# Antibody variants against a halobacterial DUF5615 protein

The antibody Fv covers a surface of the DUF5615 domain-containing protein from Halobacteria that centers on a strand near the C terminus. An acidic loop leads into this strand, a short helix follows it, and a neighboring patch of helices and loop offers small, nonpolar residues and exposed backbone.

Target sequence: MRLLADENCRPAHVSALGSAGHDVKRVGALLEKGASDGAVLAAGRDTGRIVVTYDRKDFAGVTDHVGVFIADEGMAPRDVRRTVERVDRAYPSLDDVVEFLADWH

Starting Fv: VH: QVQLVQSGAEVKKPGASVKVSCKASGYKFIIHPLNWMRQAPGQGLEWMGWINPYTGEITYADKFQGRVTFTLDTSISTAYMELSRLRSDDTAVYYCARSVWVFRLLIANKWGQGTLVTVSS VL: DVVMTQSPLSLPVTLGQPASISCRSSQSLLNSQGYNVLHWYLQKPGQSPQLLIYLALLRDWGVPDRFSGSGSGTDFTLKISRVEAEDVGVYYCMQGYETPYTFGQGTKLEIK

Here is the predicted structure of the unmutated complex.
Amino acid sequence: MRLLADENCRPAHVSALGSAGHDVKRVGALLEKGASDGAVLAAGRDTGRIVVTYDRKDFAGVTDHVGVFIADEGMAPRDVRRTVERVDRAYPSLDDVVEFLADWH
Amino acid sequence: QVQLVQSGAEVKKPGASVKVSCKASGYKFIIHPLNWMRQAPGQGLEWMGWINPYTGEITYADKFQGRVTFTLDTSISTAYMELSRLRSDDTAVYYCARSVWVFRLLIANKWGQGTLVTVSS
Amino acid sequence: DVVMTQSPLSLPVTLGQPASISCRSSQSLLNSQGYNVLHWYLQKPGQSPQLLIYLALLRDWGVPDRFSGSGSGTDFTLKISRVEAEDVGVYYCMQGYETPYTFGQGTKLEIK
């Protein structure tokens, strides 16, 4: 998968996804620091990347994107990898899909 | 932009059938289920059922079971609702509504403009 | 079927004042994942319904922050902190917990 990790995503989570063969970019590589949630979503859409964030409140109601994964900051890195892959298998496309990864253990 | 454009108003006699179309654009039709709702004049909303375009799974509300049929034409991103053996109390505005998957739940977040179906003798 | 009961059914409000709408379900809407599967819609005059709040608490994208949802189990509330002229219409709660999905009767909000 092509993923866009929010600025606050822990290196261990990003590394676990990269080790699993996903193409992961961080928001800081595409946007200025402090970018709005709308800018992050637009960057994900424009680059074809599923947004990965910890921010359930600000991202749960979003539309017009190629997918959003909401993780718990405290998840084990292997569980982030496993749950992302389970969500990927469950949907034929992730466009406008928002999932909380902890629901997919 | 996500749009759901429904077919125009219809006048029917009791005992007839009506088929309402809902053309979707601005999103991937196959991945998001469609609901059908109706609203009688001056009344509240009533859920009639939904169809999942990917799996083909359909749920009809028990009240409409045996009279309603949901179909799709995925080649033109269009859903259809057919209601048979119409009665005067089937007079309503009929809506299609797209649900999105949020936390493994379906949230109806975009509605069509509605189709008035009038059943009168 | 889950019965949804709204109160009040008619709500005249002065511009700039708060408004509160109650919705009660005949059974708990709290699912095994811990979500309350209760949604709020606004139907403005002559328009189709639009989503305001989903899962009891969450605002849909672009919905102003003067709208808030609260409650759990069987008792839910929609609040508008300062009513504006564009808020006129009929508000519906809906349960998505089990089929058939069901709506409250609606609350007509009017400016007096």

All structures and binding outcomes here are predictions, and none comes from measurement. Residues are numbered sequentially along each chain, with HC and LC marking the antibody's heavy and light chains.

In the starting model, HC W101 and F103 in CDR-H3 pair with the backbone of target V98. CDR-H1 meets the target's P92–D96 loop, while the LC covers target R56, A60–V62 and D103. Each variant is compared with its parent, the best design up to that point.

## HC I31->S

HC I31->S is predicted to improve binding. The CDR-H1 isoleucine rests against target P92, S93 and D95, whereas serine only grazes P92 and S93. A small polar residue may suit this largely polar loop better than a branched hydrocarbon, even though it makes less contact. The mutation is carried forward.

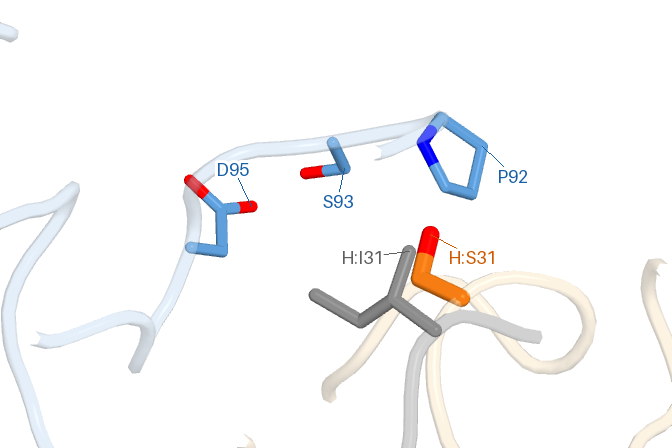
HC I31->S, with the old side chain in gray, the new one in orange and target P92, S93 and D95 in blue. Each close-up shows one of several predicted models, with close polar atoms joined by dashes; the text counts only contacts that most of the models share.

## LC L58->Y

LC L58->Y is computed to be favorable and joins the parent. Leucine at this CDR-L2 position scarcely reaches target A60. Tyrosine lies against target R56 and K57 and hydrogen-bonds to R56. Its ring and hydroxyl plausibly complement these basic residues, which combine long aliphatic stems with polar ends.

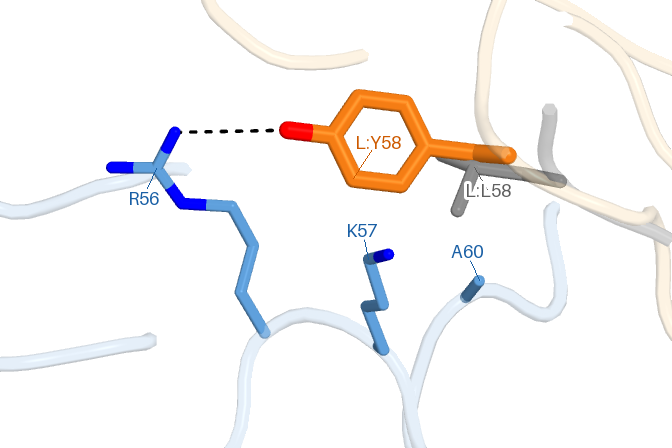
LC L58->Y beside target R56, K57 and A60.

## LC Q33->R

In CDR-L1, LC Q33->R is predicted to stabilize the complex. Glutamine has only marginal contact with target D103 in the parent, while arginine packs against it. Attraction between opposite charges is a likely contribution, although no salt bridge is modelled. The arginine is retained.

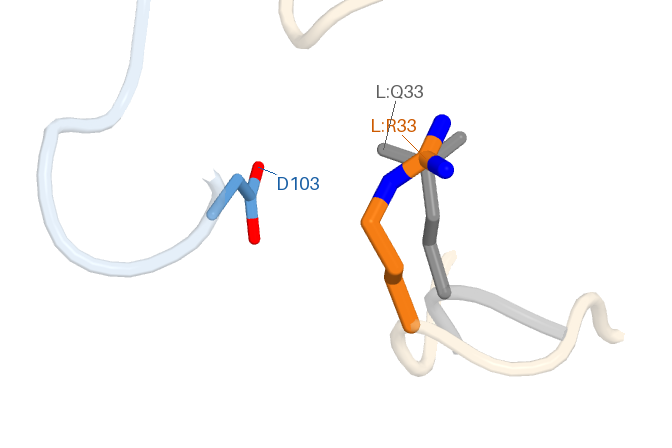
LC Q33->R beside target D103.

## LC Y54->W + LC Y58->V

LC Y54->W + LC Y58->V is predicted to impair binding, so the parent stands. At framework position 54, tryptophan loses the tyrosine's hydrogen bond to the target A60 backbone and packs against A60 and G61 instead of A60 and V62. LC V58 keeps contact with target A60 but not R56.

Nearby, LC W61 gains a backbone hydrogen bond to target G61 and trades G38 for V62, while HC V100 and N109 both lose target V62. This comparison cannot assign the cost to either mutation.

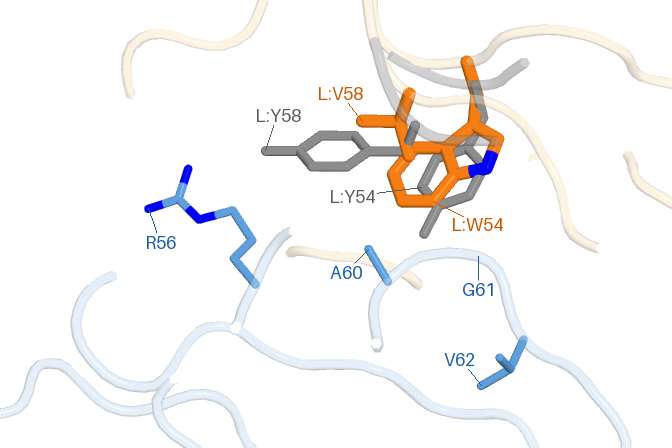
LC Y54->W + LC Y58->V with target R56, A60, G61 and V62.

## LC Y58->V

On its own, LC Y58->V is computed to be unfavorable and is not kept. Valine still touches target A60 but no longer reaches R56, and LC W61 loses contact with target G38. In this parent, the tyrosine's longer reach appears useful.

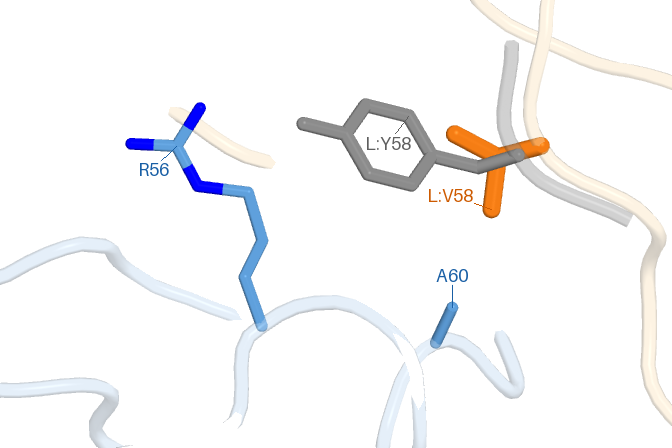
LC Y58->V near target R56 and A60.

## LC L57->S

LC L57->S leaves predicted binding essentially unchanged. Neither side chain makes lasting contact with the target, which probably explains why this CDR-L2 position tolerates a change in both size and polarity. The parent keeps leucine.

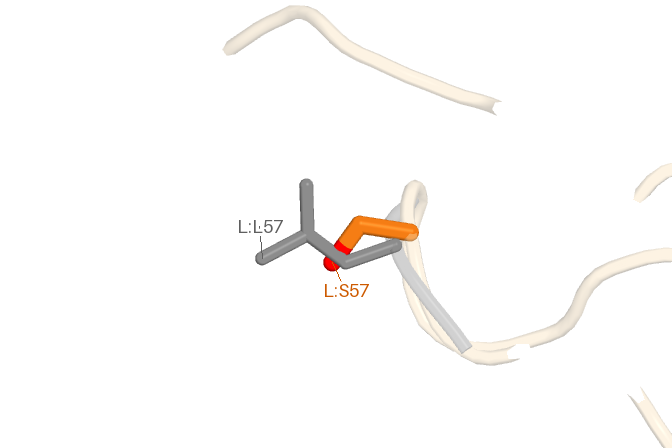
LC L57->S, with no target residue close enough to be drawn.

## HC R104->S + HC N109->D

HC R104->S + HC N109->D is predicted to destabilize the complex severely and is discarded. In the parent's CDR-H3, HC R104 hydrogen-bonds through its backbone to target E99, bonds to the backbone of target D103 and lies against target W104. HC N109 touches target V62.

The variant cannot be placed reliably, so its contacts are unknown. Removing a positive charge and adding a negative one may be costly against this acidic surface.

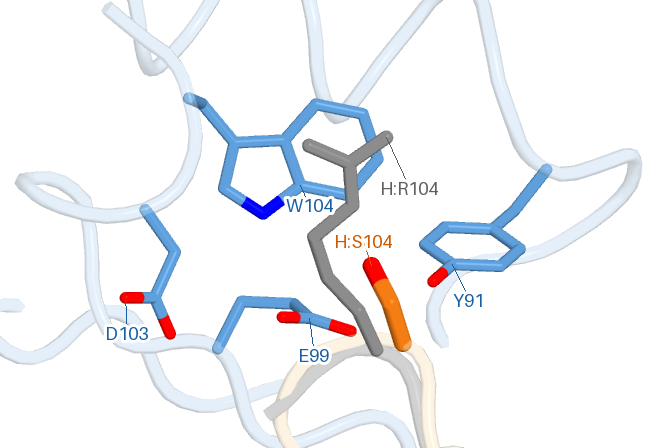
HC R104->S, overlaid on the parent's pose, with target Y91, E99, D103 and W104.

## LC D60->L

LC D60->L is predicted to improve binding, and this variant becomes the parent. The CDR-L2 aspartate hydrogen-bonds to the backbone of target V62, whereas leucine packs against T63. Contacts shift around it: HC F103 gains target A60, and LC Y54 gains packing and a hydrogen bond at target G61. HC V100, HC N109 and LC Y54 all lose target V62.

Replacing a carboxylate with a nonpolar group may make this patch easier to bury and let the neighboring residues settle differently.

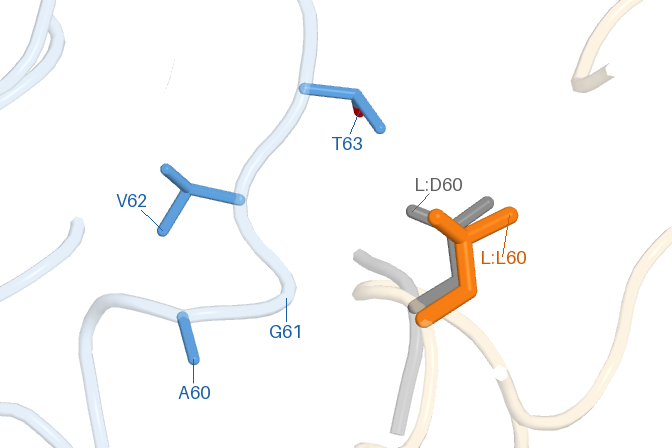
LC D60->L alongside target A60, G61, V62 and T63.

## HC R104->S

The single mutation HC R104->S is computed to be unfavorable. Serine preserves the backbone hydrogen bond to target E99 and adds its own bond to that residue, but gives up target D103 and W104. LC Y35 also loses its packing against target D103. Arginine's length and charge seem to matter at this helix, and it stays.

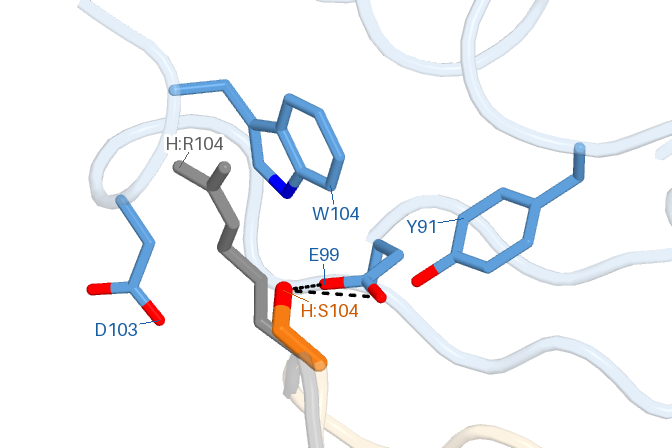
HC R104->S with target Y91, E99, D103 and W104.

## HC V102->F

HC V102->F is predicted to impair binding sharply. Both side chains contact target V98, but LC L60 loses target T63 in the variant. These small differences do not explain so large a penalty, though the ring may be too bulky for this part of CDR-H3. Valine is retained.

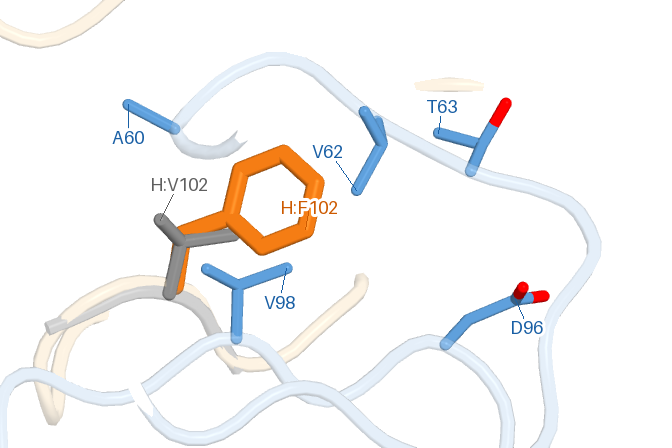
HC V102->F among target A60, V62, T63, D96 and V98.

## HC F29->L

HC F29->L is computed to be roughly neutral and is not adopted. This CDR-H1 position has no persistent target contact with either residue, consistent with its indifference to a smaller hydrophobic side chain.

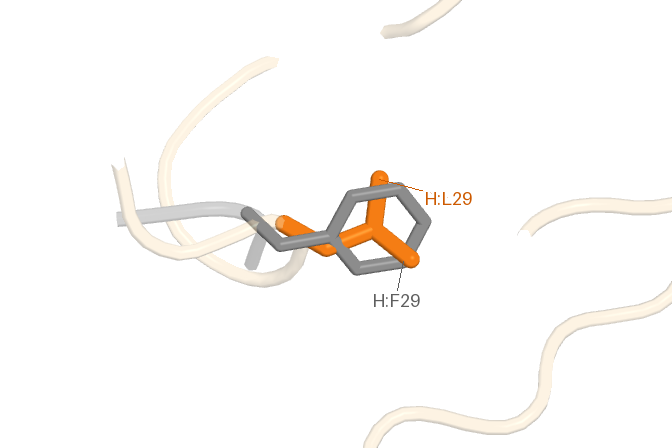
HC F29->L, with no target residue near enough to show.

## HC S31->N

HC S31->N is predicted to destabilize the complex. Where serine only brushes target P92 and S93, asparagine packs against S93 and hydrogen-bonds to it. The new bond may not repay the cost of fitting a larger group here and stripping water from its amide. Serine remains.

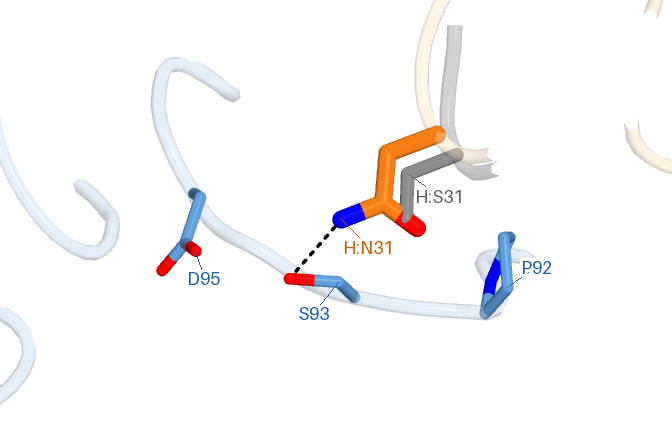
HC S31->N beside target P92, S93 and D95.

## HC S31->Q

HC S31->Q is also computed to be unfavorable and is set aside. Glutamine replaces serine's light touch with packing against target S93 and D95, hydrogen bonds to their backbones and a further bond to S93. Since isoleucine, asparagine and glutamine all make more contact than serine yet fare worse, small size appears to be the preference here.

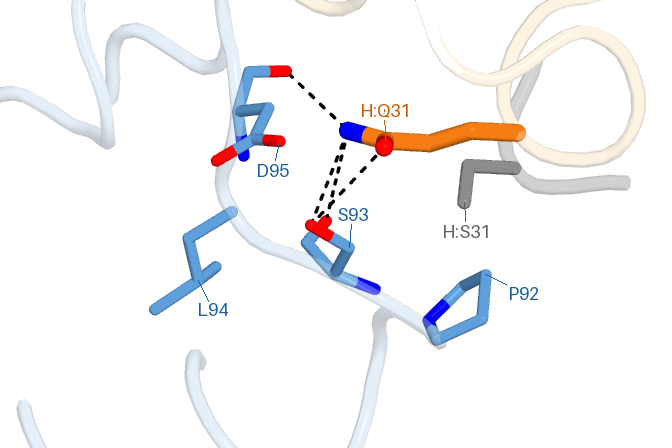
HC S31->Q beside target P92, S93, L94 and D95.

## HC R104->G + LC Y35->F

HC R104->G + LC Y35->F is predicted to impair binding greatly, and the parent is kept. Glycine removes the side chain that reaches target D103 and W104. Phenylalanine removes the hydroxyl of LC Y35, a residue that packs against and hydrogen-bonds to target R56 and D103.

No dependable bound arrangement emerges for the variant. Lost polar contacts and a more flexible CDR-H3 could both contribute, but their effects cannot be separated.

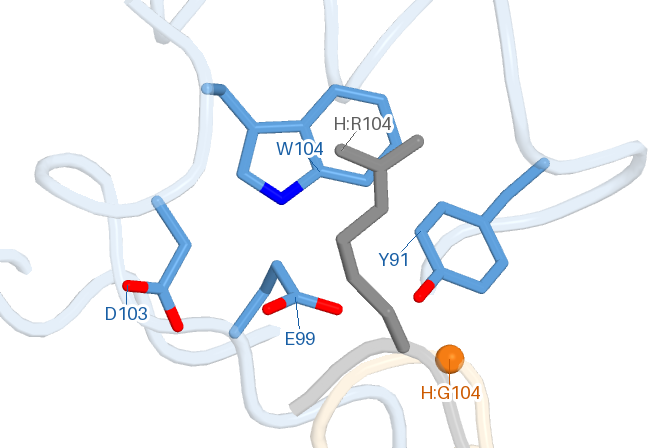
HC R104->G with target Y91, E99, D103 and W104.

## HC V100->R + HC F103->S

HC V100->R + HC F103->S is computed to be highly unfavorable and is dropped. HC F103 packs against target A60, I70, V98, E99 and F100 and pairs with the V98 backbone. Of that packing, serine keeps only F100, and it hydrogen-bonds to target E99 and D103 instead.

HC V100 lies just within reach of target D96, whereas arginine bonds to the target V62 backbone. HC V102 also loses target V98. Loss of the aromatic anchor is a plausible cause, although neither mutation is tested alone.

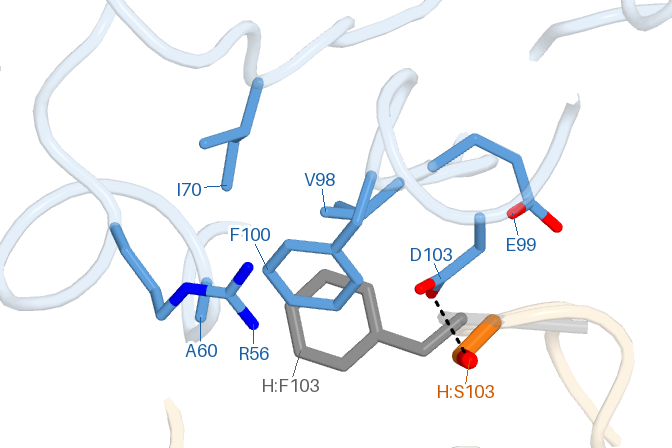
HC F103->S among target R56, A60, I70, V98, E99, F100 and D103.

## LC Y54->W + LC Y58->V with LC L60 present

On the current parent, LC Y54->W + LC Y58->V is predicted to stabilize the complex, and both mutations are carried forward. Tryptophan keeps the hydrogen bond to the target A60 backbone, loses that to G61, and packs against A60 as well as G61. Valine gives up a hydrogen bond to target R56 but still touches A60, and LC W61 gains target D37.

The parent in which this pair is unfavorable differs only in having LC D60. Leucine there may position the region so that the larger indole fits, though the benefit can be credited only to the pair.

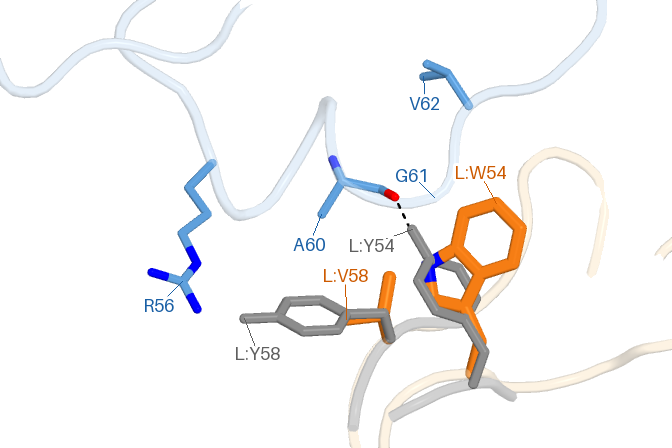
LC Y54->W + LC Y58->V near target R56, A60, G61 and V62.

## HC V100->L

HC V100->L is predicted to destabilize the complex markedly. Leucine turns valine's glancing contact with target D96 into packing, and HC H32 also gains that aspartate, while HC R104 loses packing against target D103. The contacts hardly account for the size of the effect; extra bulk may crowd the carboxylate or displace CDR-H3. Valine stays.

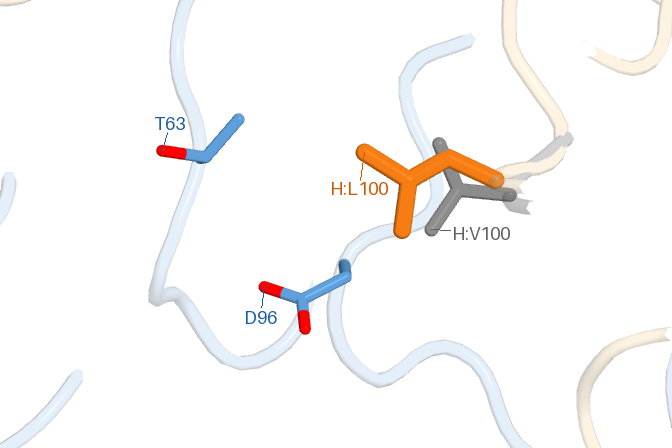
HC V100->L near target T63 and D96.

## HC R98->A

HC R98->A makes little difference to predicted binding, despite removing a salt bridge to target D96. Alanine has no stable target contact. HC H32 moves from the target D95 backbone to pack against and hydrogen-bond to D96, and HC I30 gains target P92, which may compensate. The parent retains arginine.

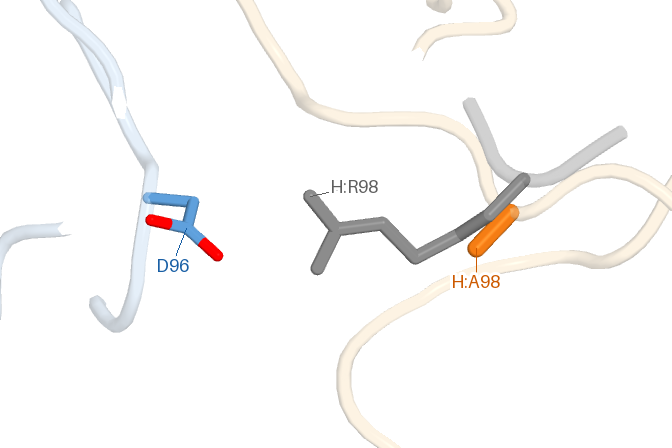
HC R98->A beside target D96.

## The resulting design and the target's preferences

The best design combines HC I31->S + LC Q33->R + LC Y54->W + LC L58->V + LC D60->L. It is predicted to bind far better than the starting Fv, and its interface is modelled with confidence.

Final Fv: VH: QVQLVQSGAEVKKPGASVKVSCKASGYKFISHPLNWMRQAPGQGLEWMGWINPYTGEITYADKFQGRVTFTLDTSISTAYMELSRLRSDDTAVYYCARSVWVFRLLIANKWGQGTLVTVSS VL: DVVMTQSPLSLPVTLGQPASISCRSSQSLLNSRGYNVLHWYLQKPGQSPQLLIWLALVRLWGVPDRFSGSGSGTDFTLKISRVEAEDVGVYYCMQGYETPYTFGQGTKLEIK

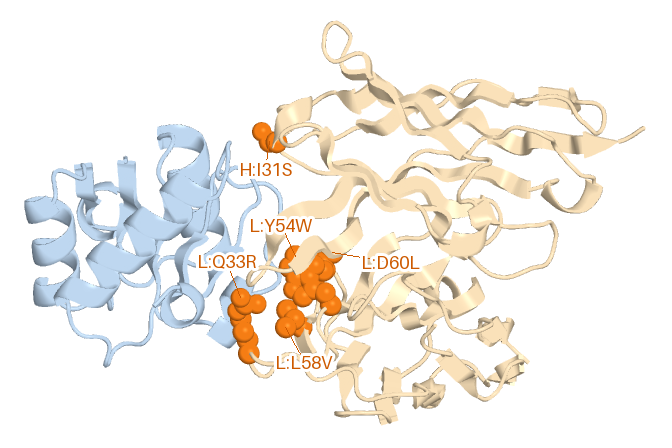
The whole final complex, with the target in pale blue, the antibody in pale orange and side chains that differ from the start as orange spheres.

The predictions favor a CDR-H3 that pairs with the target strand at V98, with aromatic HC W101 and F103 covering the surrounding hydrophobic residues. At target D103 they favor long, basic side chains at HC 104 and LC 33, with LC Y35 supplying a hydrogen bond alongside. Over target A60–T63, the preferred arrangement is largely nonpolar: LC W54, V58 and L60 next to LC W61. The LC W54 and V58 pair is favorable with LC L60 but not with LC D60.

Elsewhere the models favor compact side chains, namely serine at HC 31 and valine at HC 100 and 102. They argue against enlarging these residues, shortening HC R104, or exchanging the hydrophobic center of CDR-H3 for polar groups, even when new hydrogen bonds result.